# Substitutions in a minibinder against a Bordetella SCP2 domain-containing protein

Target, an SCP2 domain-containing protein from Bordetella: MPCRVVPNTPAIFCHGKRAMFFEDIERIRSALQRSGRKYLTPRLEAVLGTVYQLKRGEESVYLCVEPSMAVRKHAHRPHCTIELGAPDWDTVLSGERSIMSKVLAGKCGFLKHERRYIMHFSMLLQAVLLEEKQ

Starting binder: MSEEEEAREEAEERELSPEELRDRMETAVDFLDMLAGDAADAVRLIRETKDPEARRFYEAMFDLILKEIRRTARYLARNYRILREK

This is the structural model for those sequences.
């Protein structure tokens, strides 16, 4: 049964899971906040105060790792930028591949000082996605 | 991961300069060091927790960490082999 489009609604019904990168990251933020309170390792504490810029094409979403955990459309001077193409974000957000594996495959450029931030976020994201399966 | 994806990755790696290969290998070593620490933490949590739900989560985390270690080590070995061939 195909999805239906309401005449006054944007045509994003079945395709809409990828219409807003911001919504995908907000879901991750919410899950990360829950996981951080229950299961996370000391490494989460090591990245408190870090602002990640997550980029998909022209879209940037900023994830602020702080006690209140926030996602914003703008932020000044992120500590780390993680840029992937849409297909690569799809496999990362589904849990099929890690951000670390994308870095090793040359799909994500980074500055040398960002390496540790990327490693920490990659593992945090995998933990979040693992918890969502439970 | 398909065999097609691995073949594409290796083909791209063969086009990299020795400097680029060394940089990727250096990154892989850093990842392995961090993953080993994460593995040790997971084992400690598995042993110390009294909550069965938490233990199952940490065991699942340990399995994921091992998979990442194996993937990263294979990347390192493949890049090393390609570098030696140049």
């Amino acid at each position: 049964m195909p999805c239906r489009v309401v005449p006054n609604t944007p045509a994003i019904f079945c395709h809409g899971k990828r219409a807003m990168f911001f919504e995908d990251i907000e879901r991750i933020r919410s899950a990360l906040q829950r996981s951080g309170r229950k299961y996370l390792t000391p490494r989460l504490e090591a990245v408190l105060g870090t602002v990640y810029q997550l980029k998909r094409g022209e879209e940037s979403v900023y994830l602020c790792v702080e006690p209140s955990m926030a996602v914003r459309k703008h932020a000044h001077r992120p500590h780390c930028t993680i840029e992937l193409g849409a297909p690569d974000w799809d496999t990362v957000l589904s849990g099929e591949r890690s951000i670390m594996s994308k870095v090793l495959a040359g799909k994500c450029g980074f500055l040398k000082h960002e390496r540790r931030y990327i490693m920490h976020f990659s593992m945090l994201l995998q933990a979040v996605l693992l918890e969502e399966k439970q | 991961m398909s065999e097609e994806e691995e073949a594409r990755e290796e083909a791209e790696e063969r086009e990299l300069s020795p400097e680029e290969l060394r940089d990727r290998m250096e990154t892989a070593v850093d990842f392995l060091d961090m993953l080993a620490g994460d593995a040790a933490d997971a084992v400690r949590l598995i042993r110390e927790t009294k909550d069965p739900e938490a233990r199952r989560f940490y065991e699942a985390m340990f399995d994921l960490i091992l998979k990442e270690i194996r993937r990263t080590a294979r990347y390192l070995a493949r890049n090393y082999r390609i570098l030696r061939e140049k």

All binding outcomes here were computed from predicted structures, and nothing was measured.

## Helix 2 and the flanking contacts

The first design changed D to L at position 38, in binder helix 2, where the aspartate had formed a salt bridge with target R43. With this substitution, the predicted affinity for the target rose. Leucine still lay against target R43 and also reached M123, suggesting that nonpolar contact was worth more here than the charge pair. L38 was carried forward.

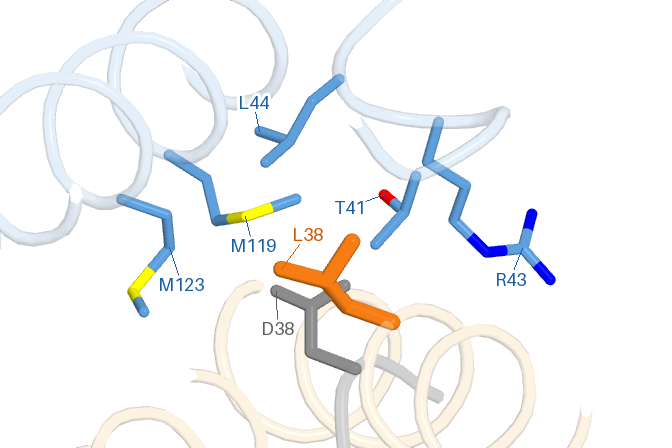
D to L at position 38, with the old side chain gray, the new one orange, and target residues including R43 and M123 blue. Each close-up shows one of several predicted models, with close polar atoms joined by dashes; the text follows the consensus of the predictions, so the two can differ.

In helix 1, E to R at position 9 was paired with E to Y at position 12. Binder E9 had bridged to target R97 and touched A105, while binder E12 had bridged to target K107. The pair sent predicted binding down against the best design so far and was dropped. Arginine now faced the like charge of target R97, and tyrosine only grazed A105. Losing either salt bridge could have contributed.

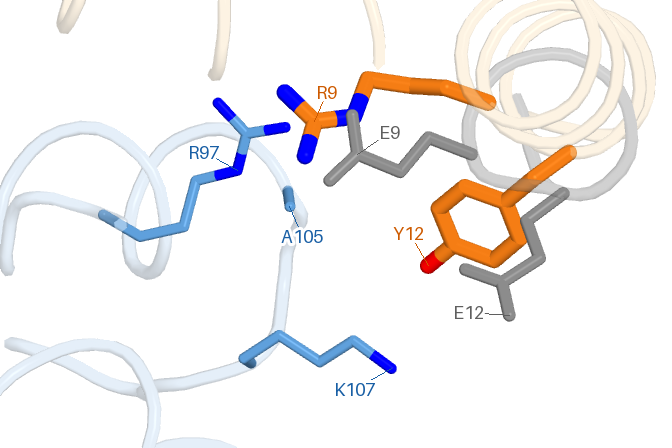
E to R at position 9 and E to Y at position 12, near target R97, A105 and K107.

Next came Y to F at position 58, a helix 3 residue resting on target Y39. For this variant, the modelled interface bound no differently, and tyrosine stayed. Phenylalanine touched target Y39 and T41, so the hydroxyl appeared dispensable.

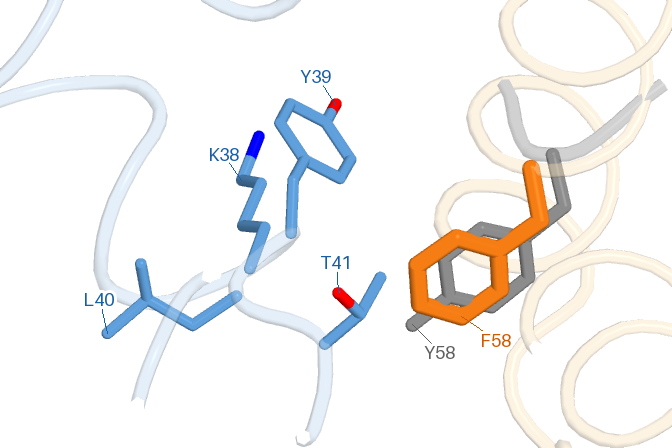
Y to F at position 58, near target Y39 and T41.

Helix 2 then received R to T at position 24 and D to G at position 30. The arginine had hydrogen-bonded to the backbone of target L104 and touched A105; the aspartate had lain against target R115. With both substitutions, predicted affinity fell, and neither was kept. Threonine met target L104 without the hydrogen bond, and glycine hardly reached R115. The lost contacts or glycine's low helix propensity may have been responsible.

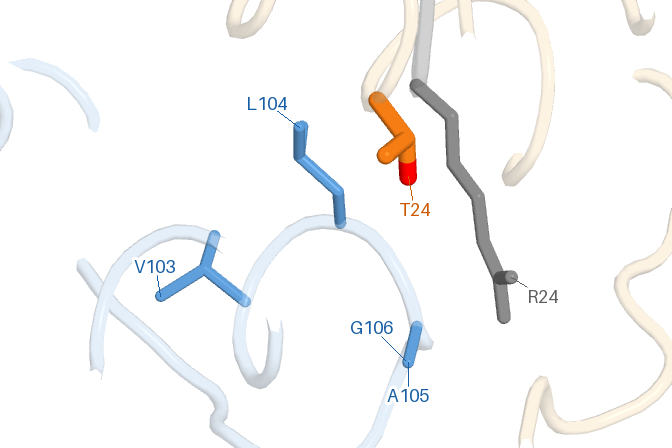
R to T at position 24, near target L104 and A105.

F to Y at position 31 altered a helix 2 ring seated among target M100, V103, L104, R115 and M119. It left computed binding level with the best design so far and was not adopted. Tyrosine retained only target M100 and M119, but a new salt bridge from binder D30 to target R116 may have compensated.

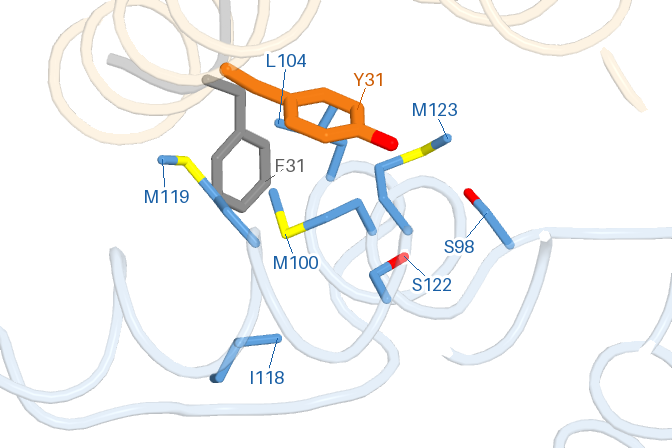
F to Y at position 31, near target M100, L104 and M119.

Another design combined M to Y at position 34, in helix 2, with F to K at position 57, in helix 3. The methionine had touched target R115, R116 and M119, and the phenylalanine target Y39 and A127. This variant was predicted to bind no differently and was set aside. Tyrosine hydrogen-bonded to target H120, while lysine bridged to target E131 but approached the positive K38. Binder F31 also lost contacts, so gains and losses perhaps cancelled.

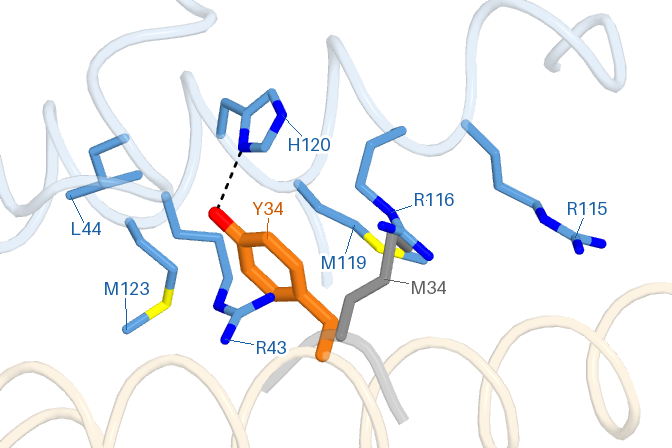
M to Y at position 34, near target R116, M119 and H120.

Farther along helix 2, L to F at position 45 enlarged a side chain touching target T41. Predicted affinity stayed where it was, and leucine remained. The ring additionally reached target P42, but extra contact at this edge seemed to matter little.

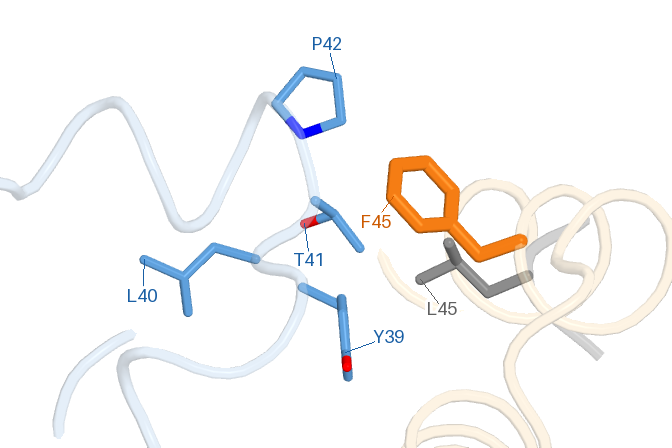
L to F at position 45, near target T41 and P42.

M to W at position 1 came with L to V at position 38. The binder's terminal methionine had touched target R97, and the leucine target R43 and M123. Together they put predicted binding below the best design so far and were discarded. Tryptophan still met target R97, whereas valine touched M119 instead of leucine's partners. Valine may have been too short, though its effect was not isolated, and binder E9 also lost its bridge to target R97.

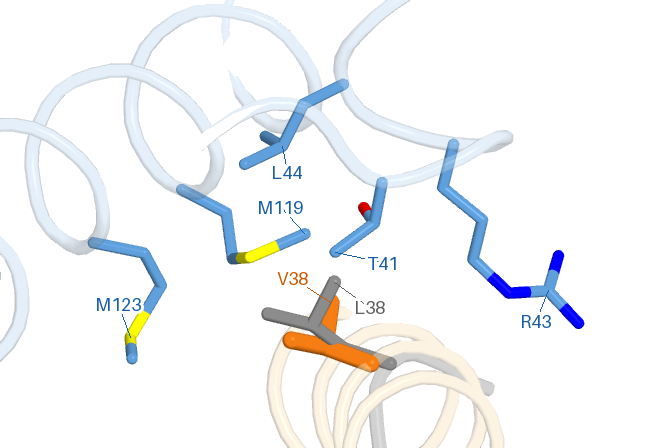
L to V at position 38, near target R43, M119 and M123.

L to Y at position 35 and L to P at position 38 replaced neighboring helix 2 leucines that together had covered target R43, M100, M119 and M123. For this variant, the modelled interface bound far worse, so both leucines stayed. Tyrosine kept only target M119, while proline touched R43, M119 and M123. Proline lacks the backbone NH that a helix needs and plausibly strained it, though tyrosine may also have fitted poorly.

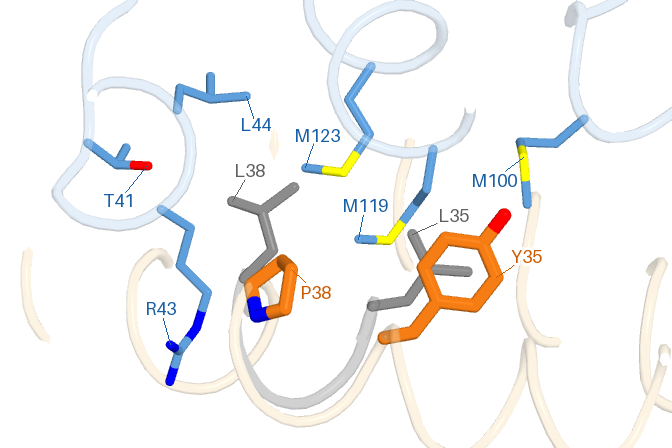
L to Y at position 35 and L to P at position 38, near target R43, M100, M119 and M123.

## Helix 3 and the adjoining face of helix 2

R to E at position 71 reversed the charge of a helix 3 residue that had hydrogen-bonded to target S98. With this substitution, expected affinity held steady, and it was not retained. Glutamate merely brushed target S101, implying that the hydrogen bond had contributed little.

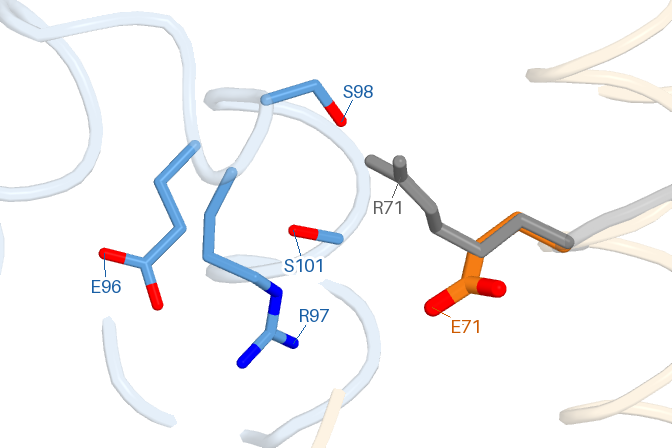
R to E at position 71, near target S98 and S101.

L to V at position 35 was tried with L to N at position 64. The first leucine had contacted target M100, M119 and M123, and the second, in helix 3, target Q126 and L130. Predicted binding was flat against the best design so far, and neither went forward. Valine kept only target M123, and asparagine scarcely met Q126. The contacts did not explain why this thinner packing was tolerated.

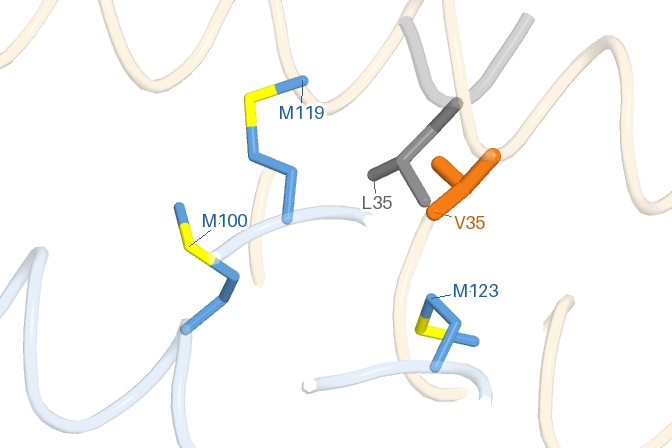
L to V at position 35, near target M100, M119 and M123.

G to L at position 37 added a side chain where the helix 2 backbone had hydrogen-bonded to target R43. The resulting interface was computed to bind no differently, so glycine stayed. Leucine leaned against target R43 in place of that bond, possibly an even trade.

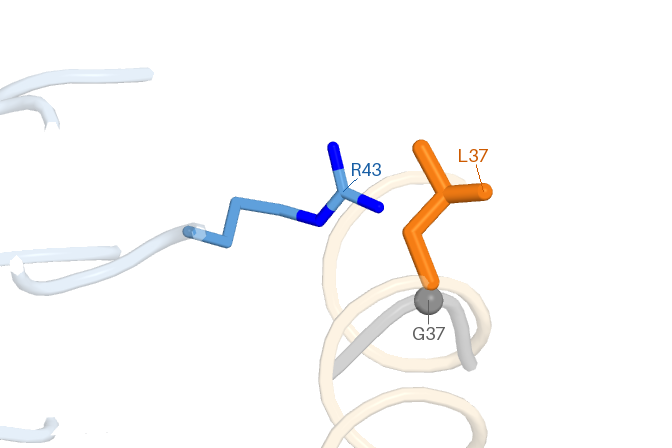
G to L at position 37, beside target R43.

Y to H at position 75 shrank a helix 3 ring that had hydrogen-bonded to target R97 and touched S101, L104 and A105. With histidine, predicted affinity was unchanged, and tyrosine was kept. Only the contact with target L104 survived, suggesting that the others were not essential.

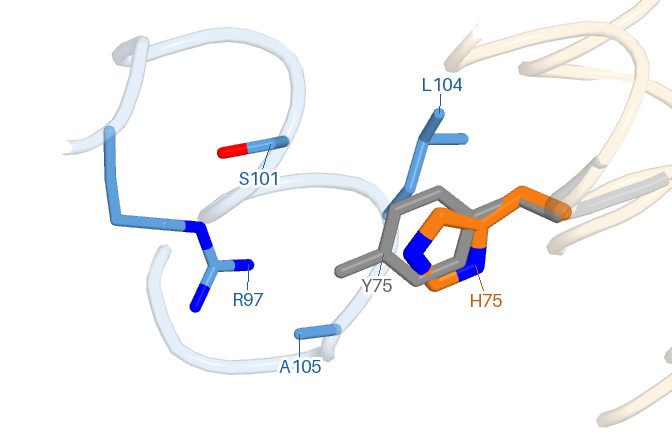
Y to H at position 75, near target R97, L104 and A105.

R to H at position 71 again replaced the binder's partner for target S98. Modelled binding stayed level with the best design so far, which was retained. Histidine made no consistent target contact, further evidence that this position added little.

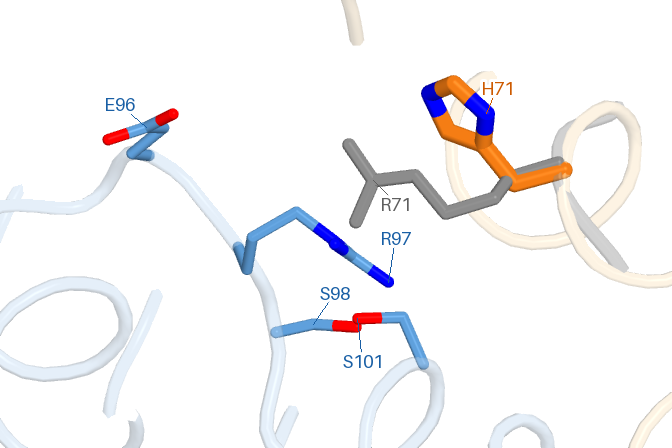
R to H at position 71, near target R97, S98 and S101.

L to Y at position 64 and Y to W at position 75 enlarged two helix 3 residues. The leucine had met target Q126 and L130, and the tyrosine target R97, S101, L104 and A105. For this variant, the predicted interface bound no differently, and the pair was left behind. The binder shifted, placing its Y64 against target M123 and Q126, while its W75 hydrogen-bonded to the backbone of target L104. The movement may have accommodated the bulk without net benefit.

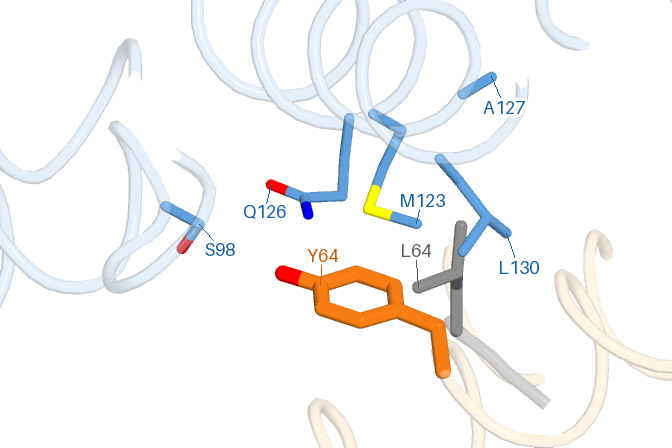
L to Y at position 64, near target M123, Q126 and L130.

## Around target T41 and M123

D to E at position 41, in helix 2, was combined with F to S at position 57. The aspartate had touched target P42 and bridged to R43; the phenylalanine had rested on target Y39 and A127. With these substitutions, predicted affinity rose, and both were carried forward alongside binder L38. Glutamate hydrogen-bonded to target T41 and the backbone of R43, and serine touched target K38 and Y39. Binder M61 and I65 gained contact with target L44 and M123, respectively. Glutamate's longer reach may have helped, or the small serine may have let helix 3 settle closer; neither was tested alone.

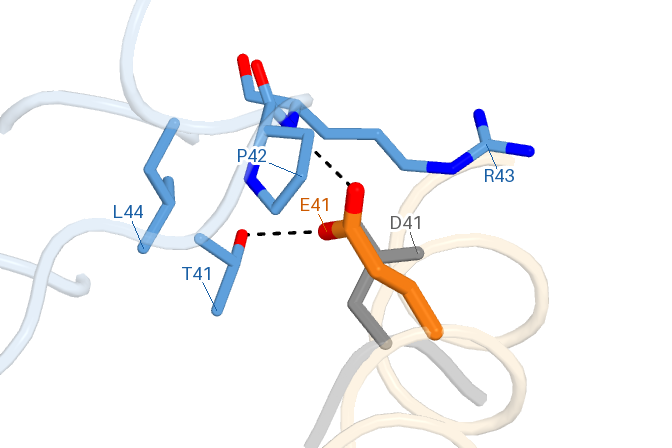
D to E at position 41, near target T41, P42 and R43.

On that background, L to V at position 64 shortened a side chain lying against target Q126 and A127. Computed binding was flat against the best design so far, and leucine stayed. Valine reached the same target residues, probably explaining the tolerance.

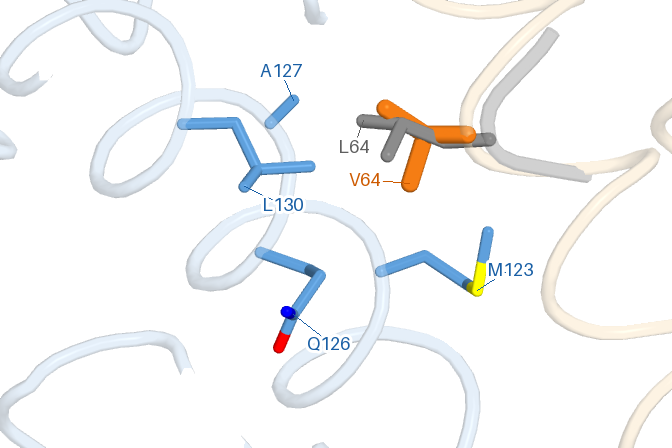
L to V at position 64, near target Q126 and A127.

F to H at position 31 accompanied L to H at position 38. The phenylalanine had occupied the target patch around M100, V103 and L104, and the leucine had touched target R43, L44 and M123. This variant's interface was predicted to bind far worse, and it was dropped. Binder H31 lost target M100 and L104, while binder H38 kept leucine's partners and hydrogen-bonded to target H120. Burying polar rings against largely nonpolar surface likely cost more than that bond returned.

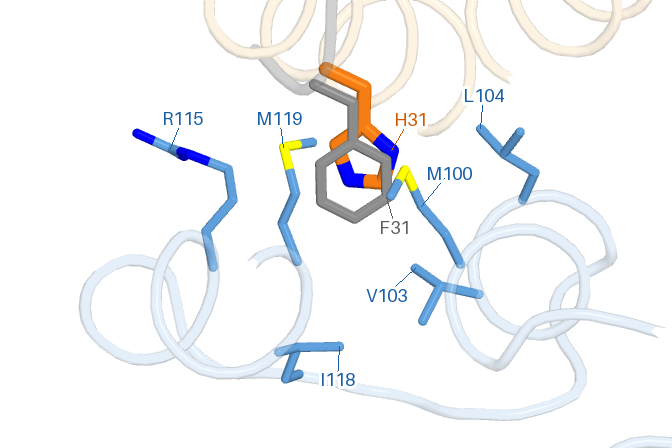
F to H at position 31, near target M100, V103, L104 and M119.

E to M at position 41 was paired with L to K at position 64. The glutamate had hydrogen-bonded to target T41 and the R43 backbone, and the leucine had met target Q126 and A127. Predicted binding dropped far below the best design so far, and neither substitution was kept. The binder moved, with methionine only skimming target K38, Y39 and T41 and lysine touching L130; helix 1 also lost salt bridges. Since position 64 had tolerated other residues, losing glutamate's hydrogen bonds seemed the likelier cause, although lysine's charge could not be excluded.

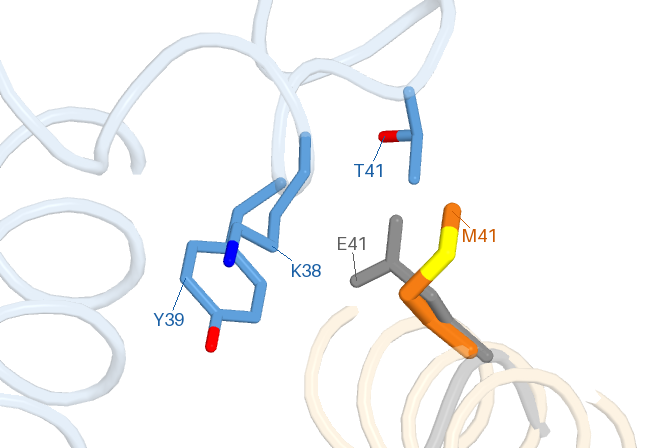
E to M at position 41, with the old binder laid onto the new pose, near target K38, Y39 and T41.

## The whole interface

The best design overall carried D to L at position 38, D to E at position 41 and F to S at position 57. It was predicted to bind far better than the start, with a confidently modelled interface.

Final binder: MSEEEEAREEAEERELSPEELRDRMETAVDFLDMLAGLAAEAVRLIRETKDPEARRSYEAMFDLILKEIRRTARYLARNYRILREK

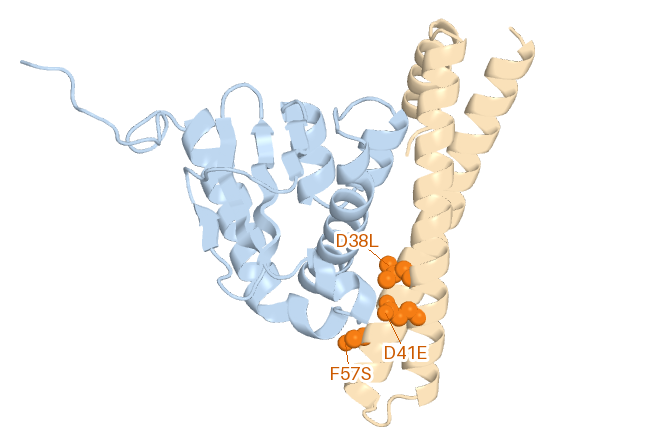
The final complex, with the target pale blue, the binder pale orange, and side chains that differ from the start as orange spheres.

The predictions favored a nonpolar face on binder helix 2, with F31, L35 and L38 covering target L44, M100, V103, L104, M119 and M123. Leucine over aspartate at binder position 38 was the only gain traced to a single substitution. Beside this patch, they favored binder E41, hydrogen-bonding to target T41 and the R43 backbone, together with a small serine at position 57. They also favored keeping acidic binder E9 and E12 opposite target R97 and K107, and keeping the binder's R24 and D30.

Binder positions 37, 45, 58, 64, 71 and 75 accepted single substitutions without predicted gain, as did position 31 with tyrosine. The predictions argued against histidines at binder positions 31 and 38, proline or valine at 38, methionine at 41 with lysine at 64, glycine at 30, and a positive charge at 9. Each of those warnings came from a paired substitution, so the individual costs remained uncertain.